Scientist: The target is a PepSY domain-containing protein from Alphaproteobacteria: MRNVLIAAAALGLLATPTMVQAQDPVTEEQAISIAERHGMVRLKDVDREDYGWEVEGWTADGREIEVEINHDGTVREIDIDDD

The starting binder is an antibody Fv: VH: QVQLVQSGAEVKKPGSSVKVSCKASGGDFRYSSYGWVRQAPGQGLEWVGSVFPIIGKVNYARKFQGRVTITADKSSNIAYMELTSLRFEDTAVYYCAREGDDDDDKKKMSPGLFMDVWGQGTTVTVSS VL: QSALTQPPSASGSPGQSVTISCTGTYNDFDDYYYVSWYQQHAGKVPKLMIFEDTNRASGVPDRFSGSKSGNTASLTVSGLQAEDEADYYCSSDDLAQKTTVFGGGTKLTVL

The predicted pose of the binder on its target:
């Protein structure tokens, strides 16, 4: 139910009946946790980017993994390299 | 040049608890993993557990689960290991160690965990 | 059971080579298990010698070498010197489980 309607604001002072979840930009710690949920078992590096975060590390089978994470917490890209 | 300085020796009675601290300096505490290893008199090395401070993740050796708590305080760069319900066989030197990078030569970061920097050890003696 | 078996002792004369074995009990070491070797002189803290099976830690002489084949890792000390007399421990790191186990240790005596 995406019944957030910007038109709900057109109903005057009524509280909007729709649920809108605002969230703060993902922190570095949260970005590392997101990368771990996507298969990173050990951290190599974390860089701040204009879109959010670039997290690099290794998977359980020893391959390098890069996870790009937007400020809203969505994953922008996952790249896993062969050795 | 990372250095690990541990708290001083402890003498404890059976059934009590001990909390050992490990202060890290000269590195980036949050992004490294820290392990705890003990060595009973005349015995070998025994891994107790590890903490990854940035996300607070801990892993324990099965032998110690239920009796050990490992924590990290990112604001002070101190790792802690607390062992409860102490027994005579818990008498040992307890080491903290950084798991990860070799600081001195910029070797390729490796997926494996290895203990490249060690604290001086904390002797815990359990006696009645 | 995650145990690493080392011989309790090894010995050699100056200039000889000695190999210390480290044998696992479960899966092959190749996939998820990385082996490290530590040297400990009496009364001292352990020192990393070899990591990730074959890599020498910074400052470790090239007469120390590591290898791994099947379920056995080996530390070879060539050109044996008196200061090599110490205890040597292997360790295995399970990357997926984020656990570490040490072997029982090998006392190396230089005759």
């Amino acid at each position: 139910m995406r019944n957030v309607l910007i038109a709900a604001a057109a109903l005057g002072l009524l509280a909007t009946p729709t649920m809108v979840q605002a969230q703060d930009p993902v922190t570095e710690e949260q970005a590392i946790s997101i990368a771990e949920r996507h298969g990173m078992v050990r951290l190599k590096d974390v860089d701040r980017e204009d879109y959010g975060w670039e997290v690099e590390g290794w998977t359980a089978d020893g391959r390098e993994i890069e996870v790009e994470i937007n400020h809203d917490g969505t994953v922008r890209e996952i790249d896993i390299d062969d050795d | 040049q990372v250095q690990l300085v541990q708290s001083g020796a402890e003498v404890k009675k059976p059934g009590s608890s001990v909390k050992v601290s490990c202060k890290a300096s000269g590195g980036d505490f949050r992004y490294s993993s820290y392990g705890w290893v003990r060595q009973a008199p005349g015995q070998g090395l025994e891994w107790v557990g590890s903490v990854f401070p940035i996300i607070g993740k801990v892993n324990y050796a099965r032998k110690f689960q239920g009796r050990v708590t490992i924590t990290a305080d990112k604001s002070s760069n101190i790792a802690y290991m607390e062992l409860t319900s102490l027994r005579f066989e818990d008498t040992a030197v307890y080491y903290c160690a950084r798991e990860g990078d070799d600081d001195d030569d910029k070797k390729k970061m490796s997926p494996g965990l290895f203990m490249d920097v060690w604290g001086q050890g904390t002797t815990v003696t359990v006696s009645s | 059971q995650s145990a690493l078996t080392q011989p309790p002792s090894a010995s050699g004369s100056p200039g000889q080579s000695v190999t210390i074995s480290c044998t696992g009990t479960y899966n092959d070491f190749d996939d998820y298990y990385y082996v490290s070797w530590y040297q400990q002189h009496a009364g001292k803290v352990p020192k990393l010698m070899i990591f990730e099976d074959t890599n020498r830690a910074s400052g470790v002489p090239d007469r120390f070498s590591g290898s791994k084949s099947g379920n056995t890792a080996s530390l070879t000390v060539s050109g044996l010197q008196a200061e090599d007399e110490a205890d040597y421990y292997c360790s295995s790191d399970d990357l997926a489980q984020k656990t570490t186990v040490f072997g029982g240790g090998t006392k190396l005596t230089v005759l």

Where is the site?

Colleague: It spans a helix carrying Glu28, Glu29, Ile32 and Glu36, the stretch from Met40 to Val46, and the region from Trp58 to Gly62. I mark binder residues VH or VL, numbered sequentially along each chain; unmarked residues are the target's. Every structure and outcome here is a computed prediction, with no laboratory measurement behind it.

Scientist: What do VL D93E and VL L95V do together in CDR-L3?

Colleague: The starting design has no reliable pose, so neither old residue has known contacts. The mutant scores above it and becomes the best design so far. VL Val95 rests against Val41, while VL Glu93 finds no lasting partner. The hydrophobic contact may help, but the mutations' effects can't be separated.

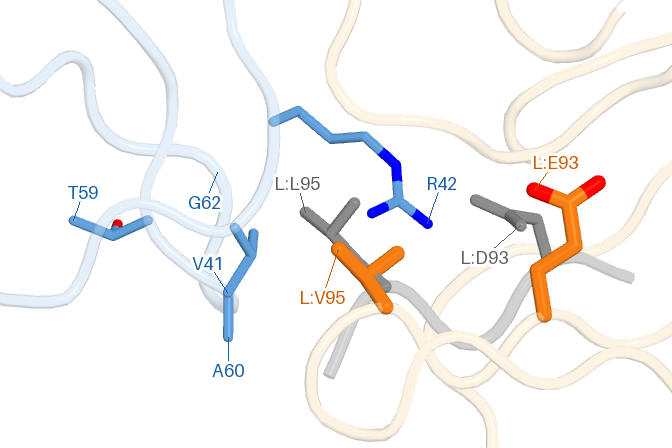
VL L95V and D93E near Val41, Arg42 and Ala60, with old side chains gray, new ones orange and target residues blue. Dashes in these pictures mark polar contacts in a single prediction; the text goes by what most predictions agree on, which may be fewer bonds.

Scientist: How about VL D31K in CDR-L1?

Colleague: VL Asp31 has no consistent contact with the target. The mutation is predicted to diminish binding sharply, and the pose becomes uncertain. Contacts don't explain this; perhaps reversing the charge disturbs the loop.

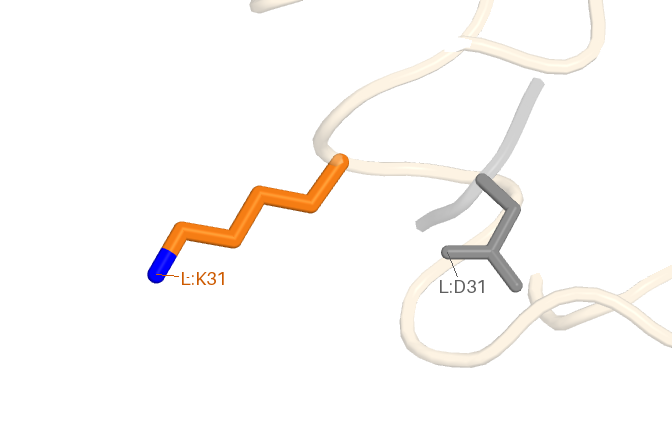
VL D31K overlaid on the earlier pose, with no target residue close enough to draw.

Scientist: And VH K57S in CDR-H2?

Colleague: VH Lys57 forms a salt bridge with Glu36. The mutant scores far below the best design so far and has no dependable pose. Serine is short and neutral, so losing that charge pair is the likely cause.

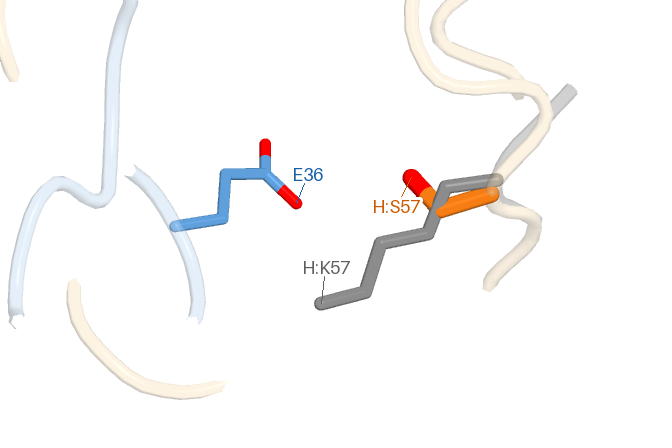
VH K57S beside Glu36, overlaid on the earlier pose.

Scientist: What happens with VH R30K in CDR-H1?

Colleague: VH Arg30 makes a salt bridge with Glu28. This mutation is expected to enhance affinity and is carried forward. Lysine keeps the bridge, while VH Phe52 gains contact with Ile32, and VL Tyr32 with Ala60 and Asp61. The smaller charged tip may let both chains settle closer.

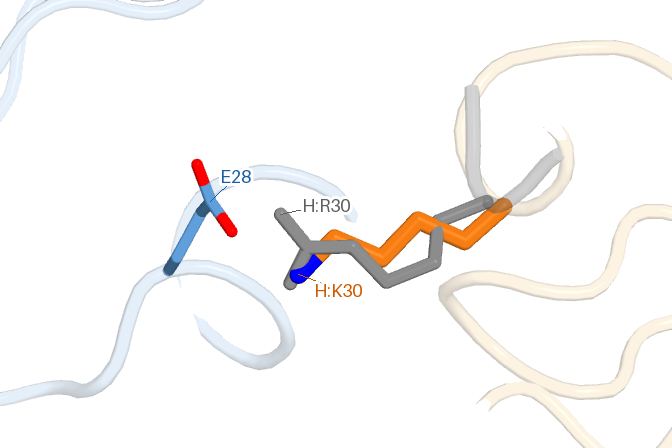
VH R30K beside Glu28.

Scientist: Suppose we combine VL E93D and VL K98R?

Colleague: VL Glu93 has no regular partner. VL Lys98, in CDR-L3, pairs with Glu36, lies against Val41 and hydrogen-bonds to its backbone. The combination is predicted to diminish binding, so it is dropped. Arginine keeps both polar interactions but loses the Val41 packing, and VL Asp93 remains unengaged. VH Phe52 also leaves Ile32, and VL Tyr32 leaves Ala60. Looser packing could be responsible, though this mutant can't show which mutation causes it.

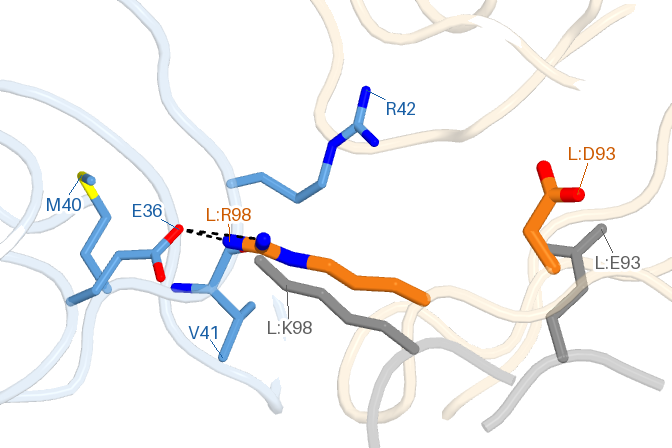
VL K98R and E93D with Glu36, Met40, Val41 and Arg42.

Scientist: What about VL K98I?

Colleague: That replaces the same lysine, which holds Glu36 and Val41. Affinity is expected to be greatly reduced, and no clear pose emerges. Isoleucine could suit a hydrophobic neighbor, but its side chain offers neither charge nor a hydrogen-bond donor, which probably matter more here.

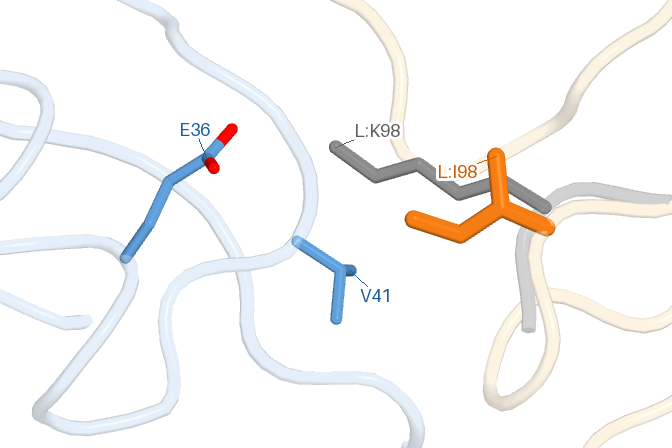
VL K98I near Glu36 and Val41, overlaid on the earlier pose.

Scientist: And VL K98R by itself?

Colleague: Again we begin with VL Lys98 linking Glu36 and Val41. The mutant scores below the best design so far. Arginine retains only the hydrogen bond to the Val41 backbone. VL Tyr32 picks up Gly62, but VH Lys30 loses Glu28, VH Phe52 loses Ile32 and VL Val95 loses Ala60. In these surroundings, the bulkier tip seems to unsettle the wider interface.

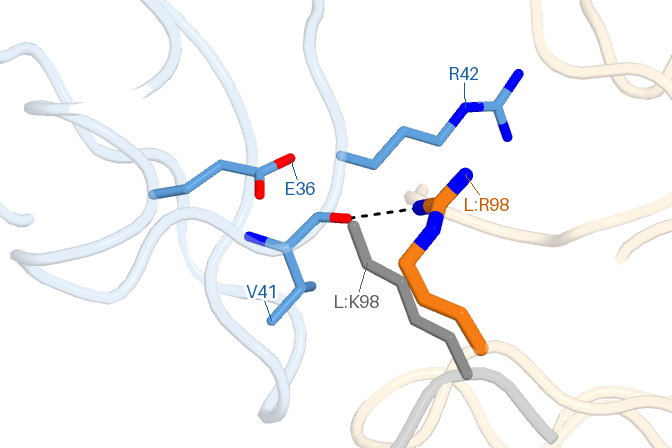
VL K98R with Glu36, Val41 and Arg42.

Scientist: How does VH I54K fare in CDR-H2?

Colleague: VH Ile54 sits against Glu29 and Ile32 on the helix. Lysine is predicted to be very damaging, leaving the placement unresolved. Despite the nearby acids, this spot apparently needs a nonpolar group to cover Ile32.

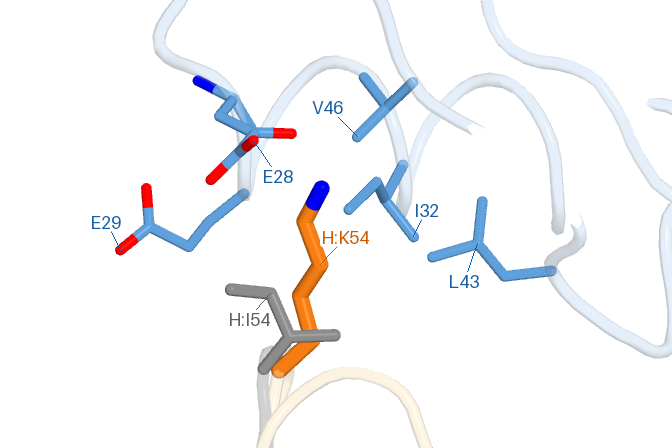
VH I54K near Glu28, Glu29 and Ile32, overlaid on the earlier pose.

Scientist: In CDR-H3, what does VH P111K do?

Colleague: VH Pro111 nestles against Trp58 and Gly62. The change is predicted to diminish binding severely, with no trustworthy pose. Proline stiffens a loop and fits well against aromatic rings, and a flexible, charged lysine plausibly gives up both benefits.

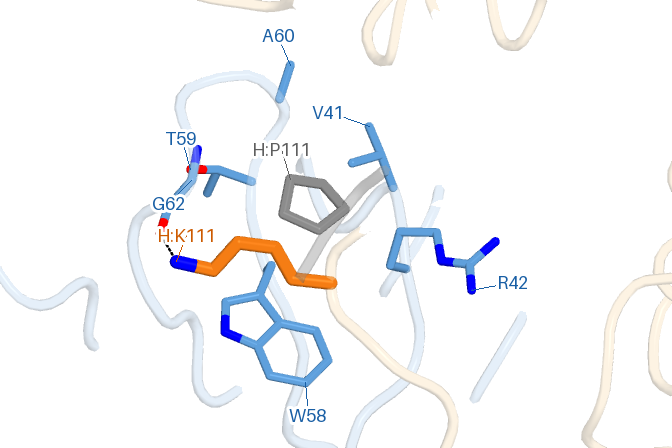
VH P111K with Arg42, Trp58 and Gly62.

Scientist: And next door, VH S110D?

Colleague: VH Ser110 only grazes Arg42 and Trp58. The mutant scores far below the best design so far and can't be placed with confidence. Aspartate might seem a partner for Arg42, but shedding water from a carboxylate beside Trp58 could cost more than it gains.

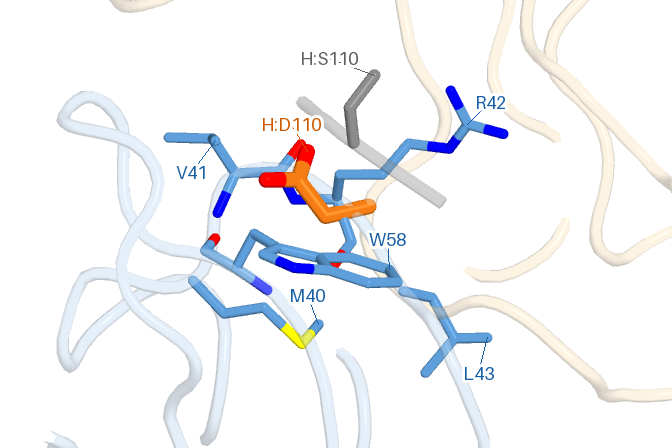
VH S110D near Arg42 and Trp58, overlaid on the earlier pose.

Scientist: What about VH P111E?

Colleague: This removes the proline lying on Trp58 and Gly62. It is expected to reduce affinity steeply, and again the pose is undefined. Both charges fare badly, which suggests that proline's shape and nonpolar surface are what count.

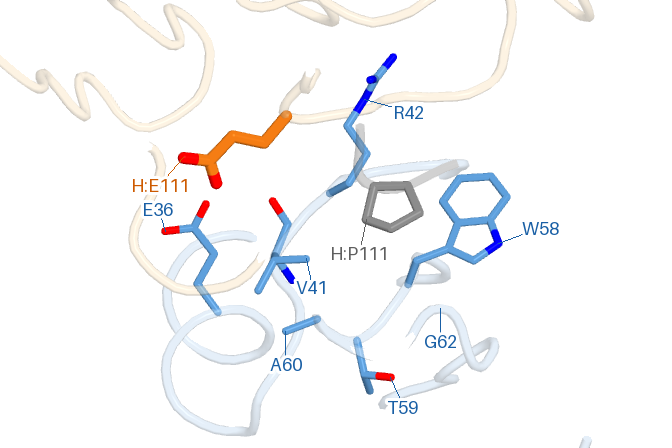
VH P111E near Arg42, Trp58 and Gly62, overlaid on the earlier pose.

Scientist: Earlier in that loop, how does VH G100Q do?

Colleague: VH Gly100 just brushes Arg42. Glutamine is predicted to be highly damaging, and no convincing pose remains. So faint a contact explains little; the loop may need glycine's small size or backbone freedom.

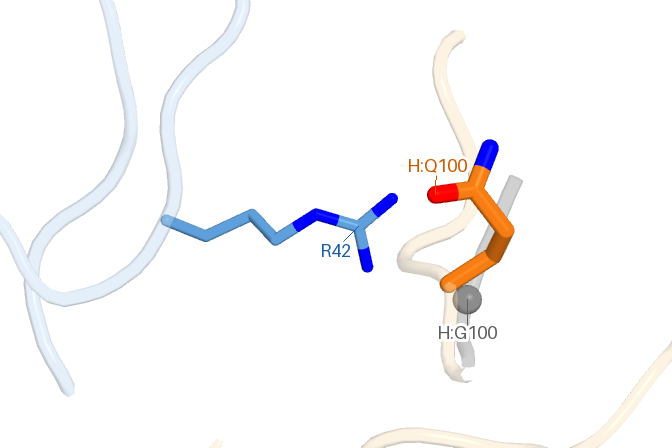
VH G100Q near Arg42, overlaid on the earlier pose.

Scientist: What if VH Y31T comes with VH E99D?

Colleague: VH Tyr31 hydrogen-bonds to Glu28 and packs against it, Leu43 and Val46. VH Glu99 has marginal contact with Arg42. Together the mutations are predicted to diminish binding greatly, without a settled pose. Threonine can't cover what the aromatic ring does, making it the likelier cause, but neither mutation is tested alone.

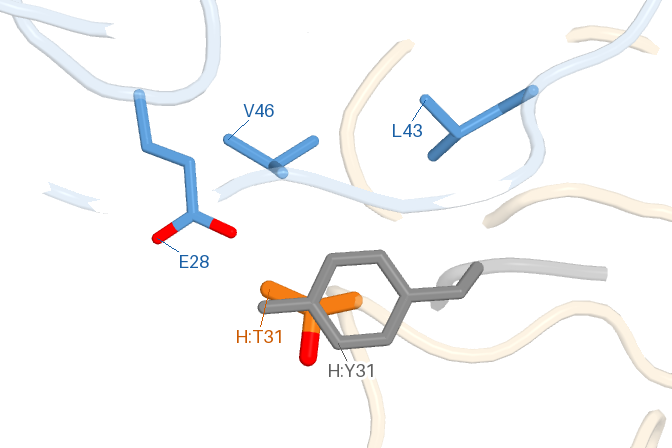
VH Y31T with Glu28, Leu43 and Val46.

Scientist: Back in CDR-H2, what about VH I55D?

Colleague: Like its neighbor, VH Ile55 leans on Glu29 and Ile32. This mutant scores far below the best design so far, with no reliable placement. Aspartate removes hydrophobic surface and brings negative charge to an acidic helix, both probably unfavorable.

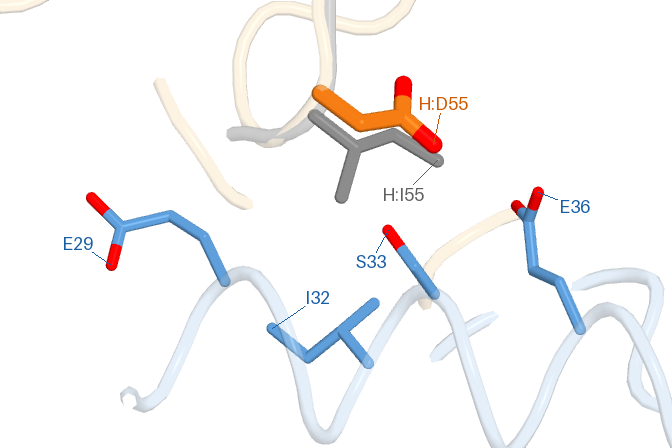
VH I55D near Glu29, Ile32 and Glu36, overlaid on the earlier pose.

Scientist: How do VH K57R and VL V95L behave together?

Colleague: VH Lys57 pairs with Glu36, and VL Val95 now rests on Ala60. The pair is predicted to boost binding substantially, giving a new best design so far. VH Arg57 keeps the salt bridge and also packs against Glu36, while the restored VL Leu95 only skims Val41 and Ala60. VH Pro111 gains a backbone hydrogen bond to Arg42. Meanwhile VH Phe52 leaves Ile32, and VL Lys98 loses its salt bridge and backbone hydrogen bond. Arginine's broader contact and the anchored CDR-H3 may outweigh those losses, though neither mutation can take sole credit.

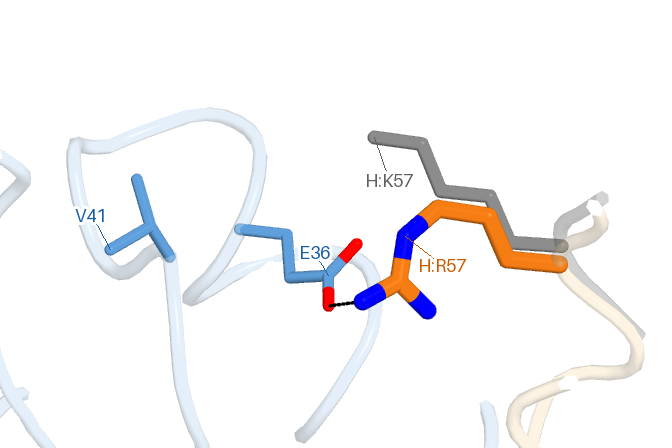
VH K57R with Glu36 and Val41.

Scientist: What does VL K98R do in this background?

Colleague: Here VL Lys98 merely packs against Val41. The mutation is predicted to be advantageous, and it is kept. Arginine preserves that packing, restores the Glu36 salt bridge and hydrogen-bonds to the backbones of Met40 and Val41. Earlier it displaced a well-connected lysine; now its longer reach and extra donors seem to recover interactions that lysine no longer makes.

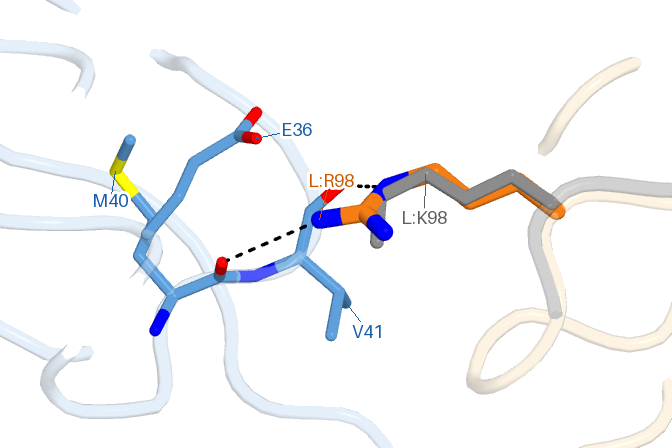
VL K98R with Glu36, Met40 and Val41.

Scientist: And VL L95K?

Colleague: VL Leu95 lightly touches Val41 and Ala60. Lysine is expected to reduce affinity greatly, so leucine stays. The pose shifts, with lysine only glancing off Ala60. VH Pro111 gains Gly62, and VL Tyr33 packs against Ala60 and hydrogen-bonds to its backbone. However, VL Arg98 loses its Glu36 bridge, VH Ile54 leaves Glu28 and VL Tyr32 leaves Asp61. A charge at this nonpolar edge may push the binder out of register.

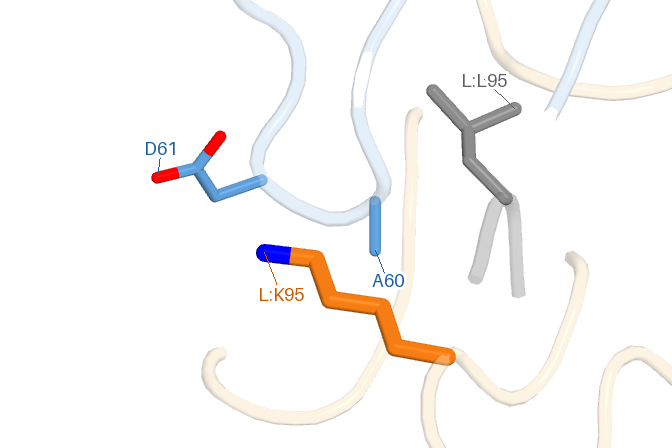
VL L95K near Ala60 and Asp61, with the old binder overlaid on the new pose.

Scientist: Which design is best overall?

Colleague: The one carrying VH R30K, VH K57R, VL D93E and VL K98R. It scores far above the start and has a confidently predicted interface. Its sequence is: VH: QVQLVQSGAEVKKPGSSVKVSCKASGGDFKYSSYGWVRQAPGQGLEWVGSVFPIIGRVNYARKFQGRVTITADKSSNIAYMELTSLRFEDTAVYYCAREGDDDDDKKKMSPGLFMDVWGQGTTVTVSS VL: QSALTQPPSASGSPGQSVTISCTGTYNDFDDYYYVSWYQQHAGKVPKLMIFEDTNRASGVPDRFSGSKSGNTASLTVSGLQAEDEADYYCSSEDLAQRTTVFGGGTKLTVL

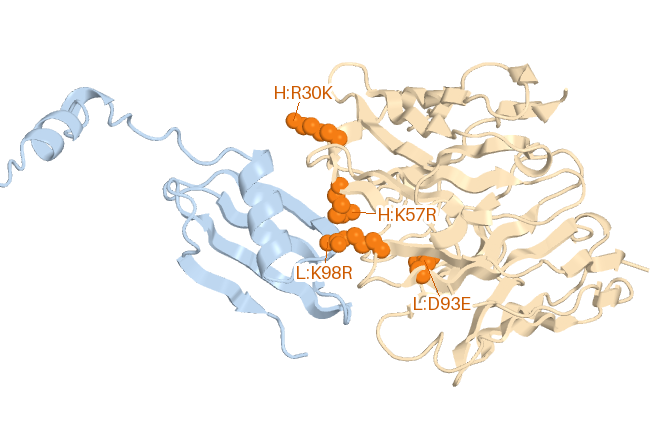
The whole final complex, target pale blue and binder pale orange, with side chains that differ from the start as orange spheres.

Scientist: So what does this target want from a binder?

Colleague: The predictions favor positive side chains around the helix's acids: VH Lys30 at Glu28, framework VH Lys74 at Glu29, and both VH Arg57 and VL Arg98 at Glu36. VL Arg98 also reaches the Met40 and Val41 backbone, although arginine there is favored only alongside VH Arg57 and VL Leu95.

They also favor nonpolar and aromatic contacts: VH Ile54 and VH Ile55 over Ile32, VH Tyr31 at Glu28, VH Phe52 on Leu43 and VL Tyr32 against Asp61. In CDR-H3, VH Pro111 covers Trp58 and joins VH Gly112 in backbone hydrogen bonds to Arg42, against which VH Leu113 packs.

They argue against adding charge at VH 54, 55, 110 or 111 or VL 95, and against removing it at VH 57 or VL 98. Even residues with little or no contact, such as VH Gly100 and VL Asp31, look risky to replace.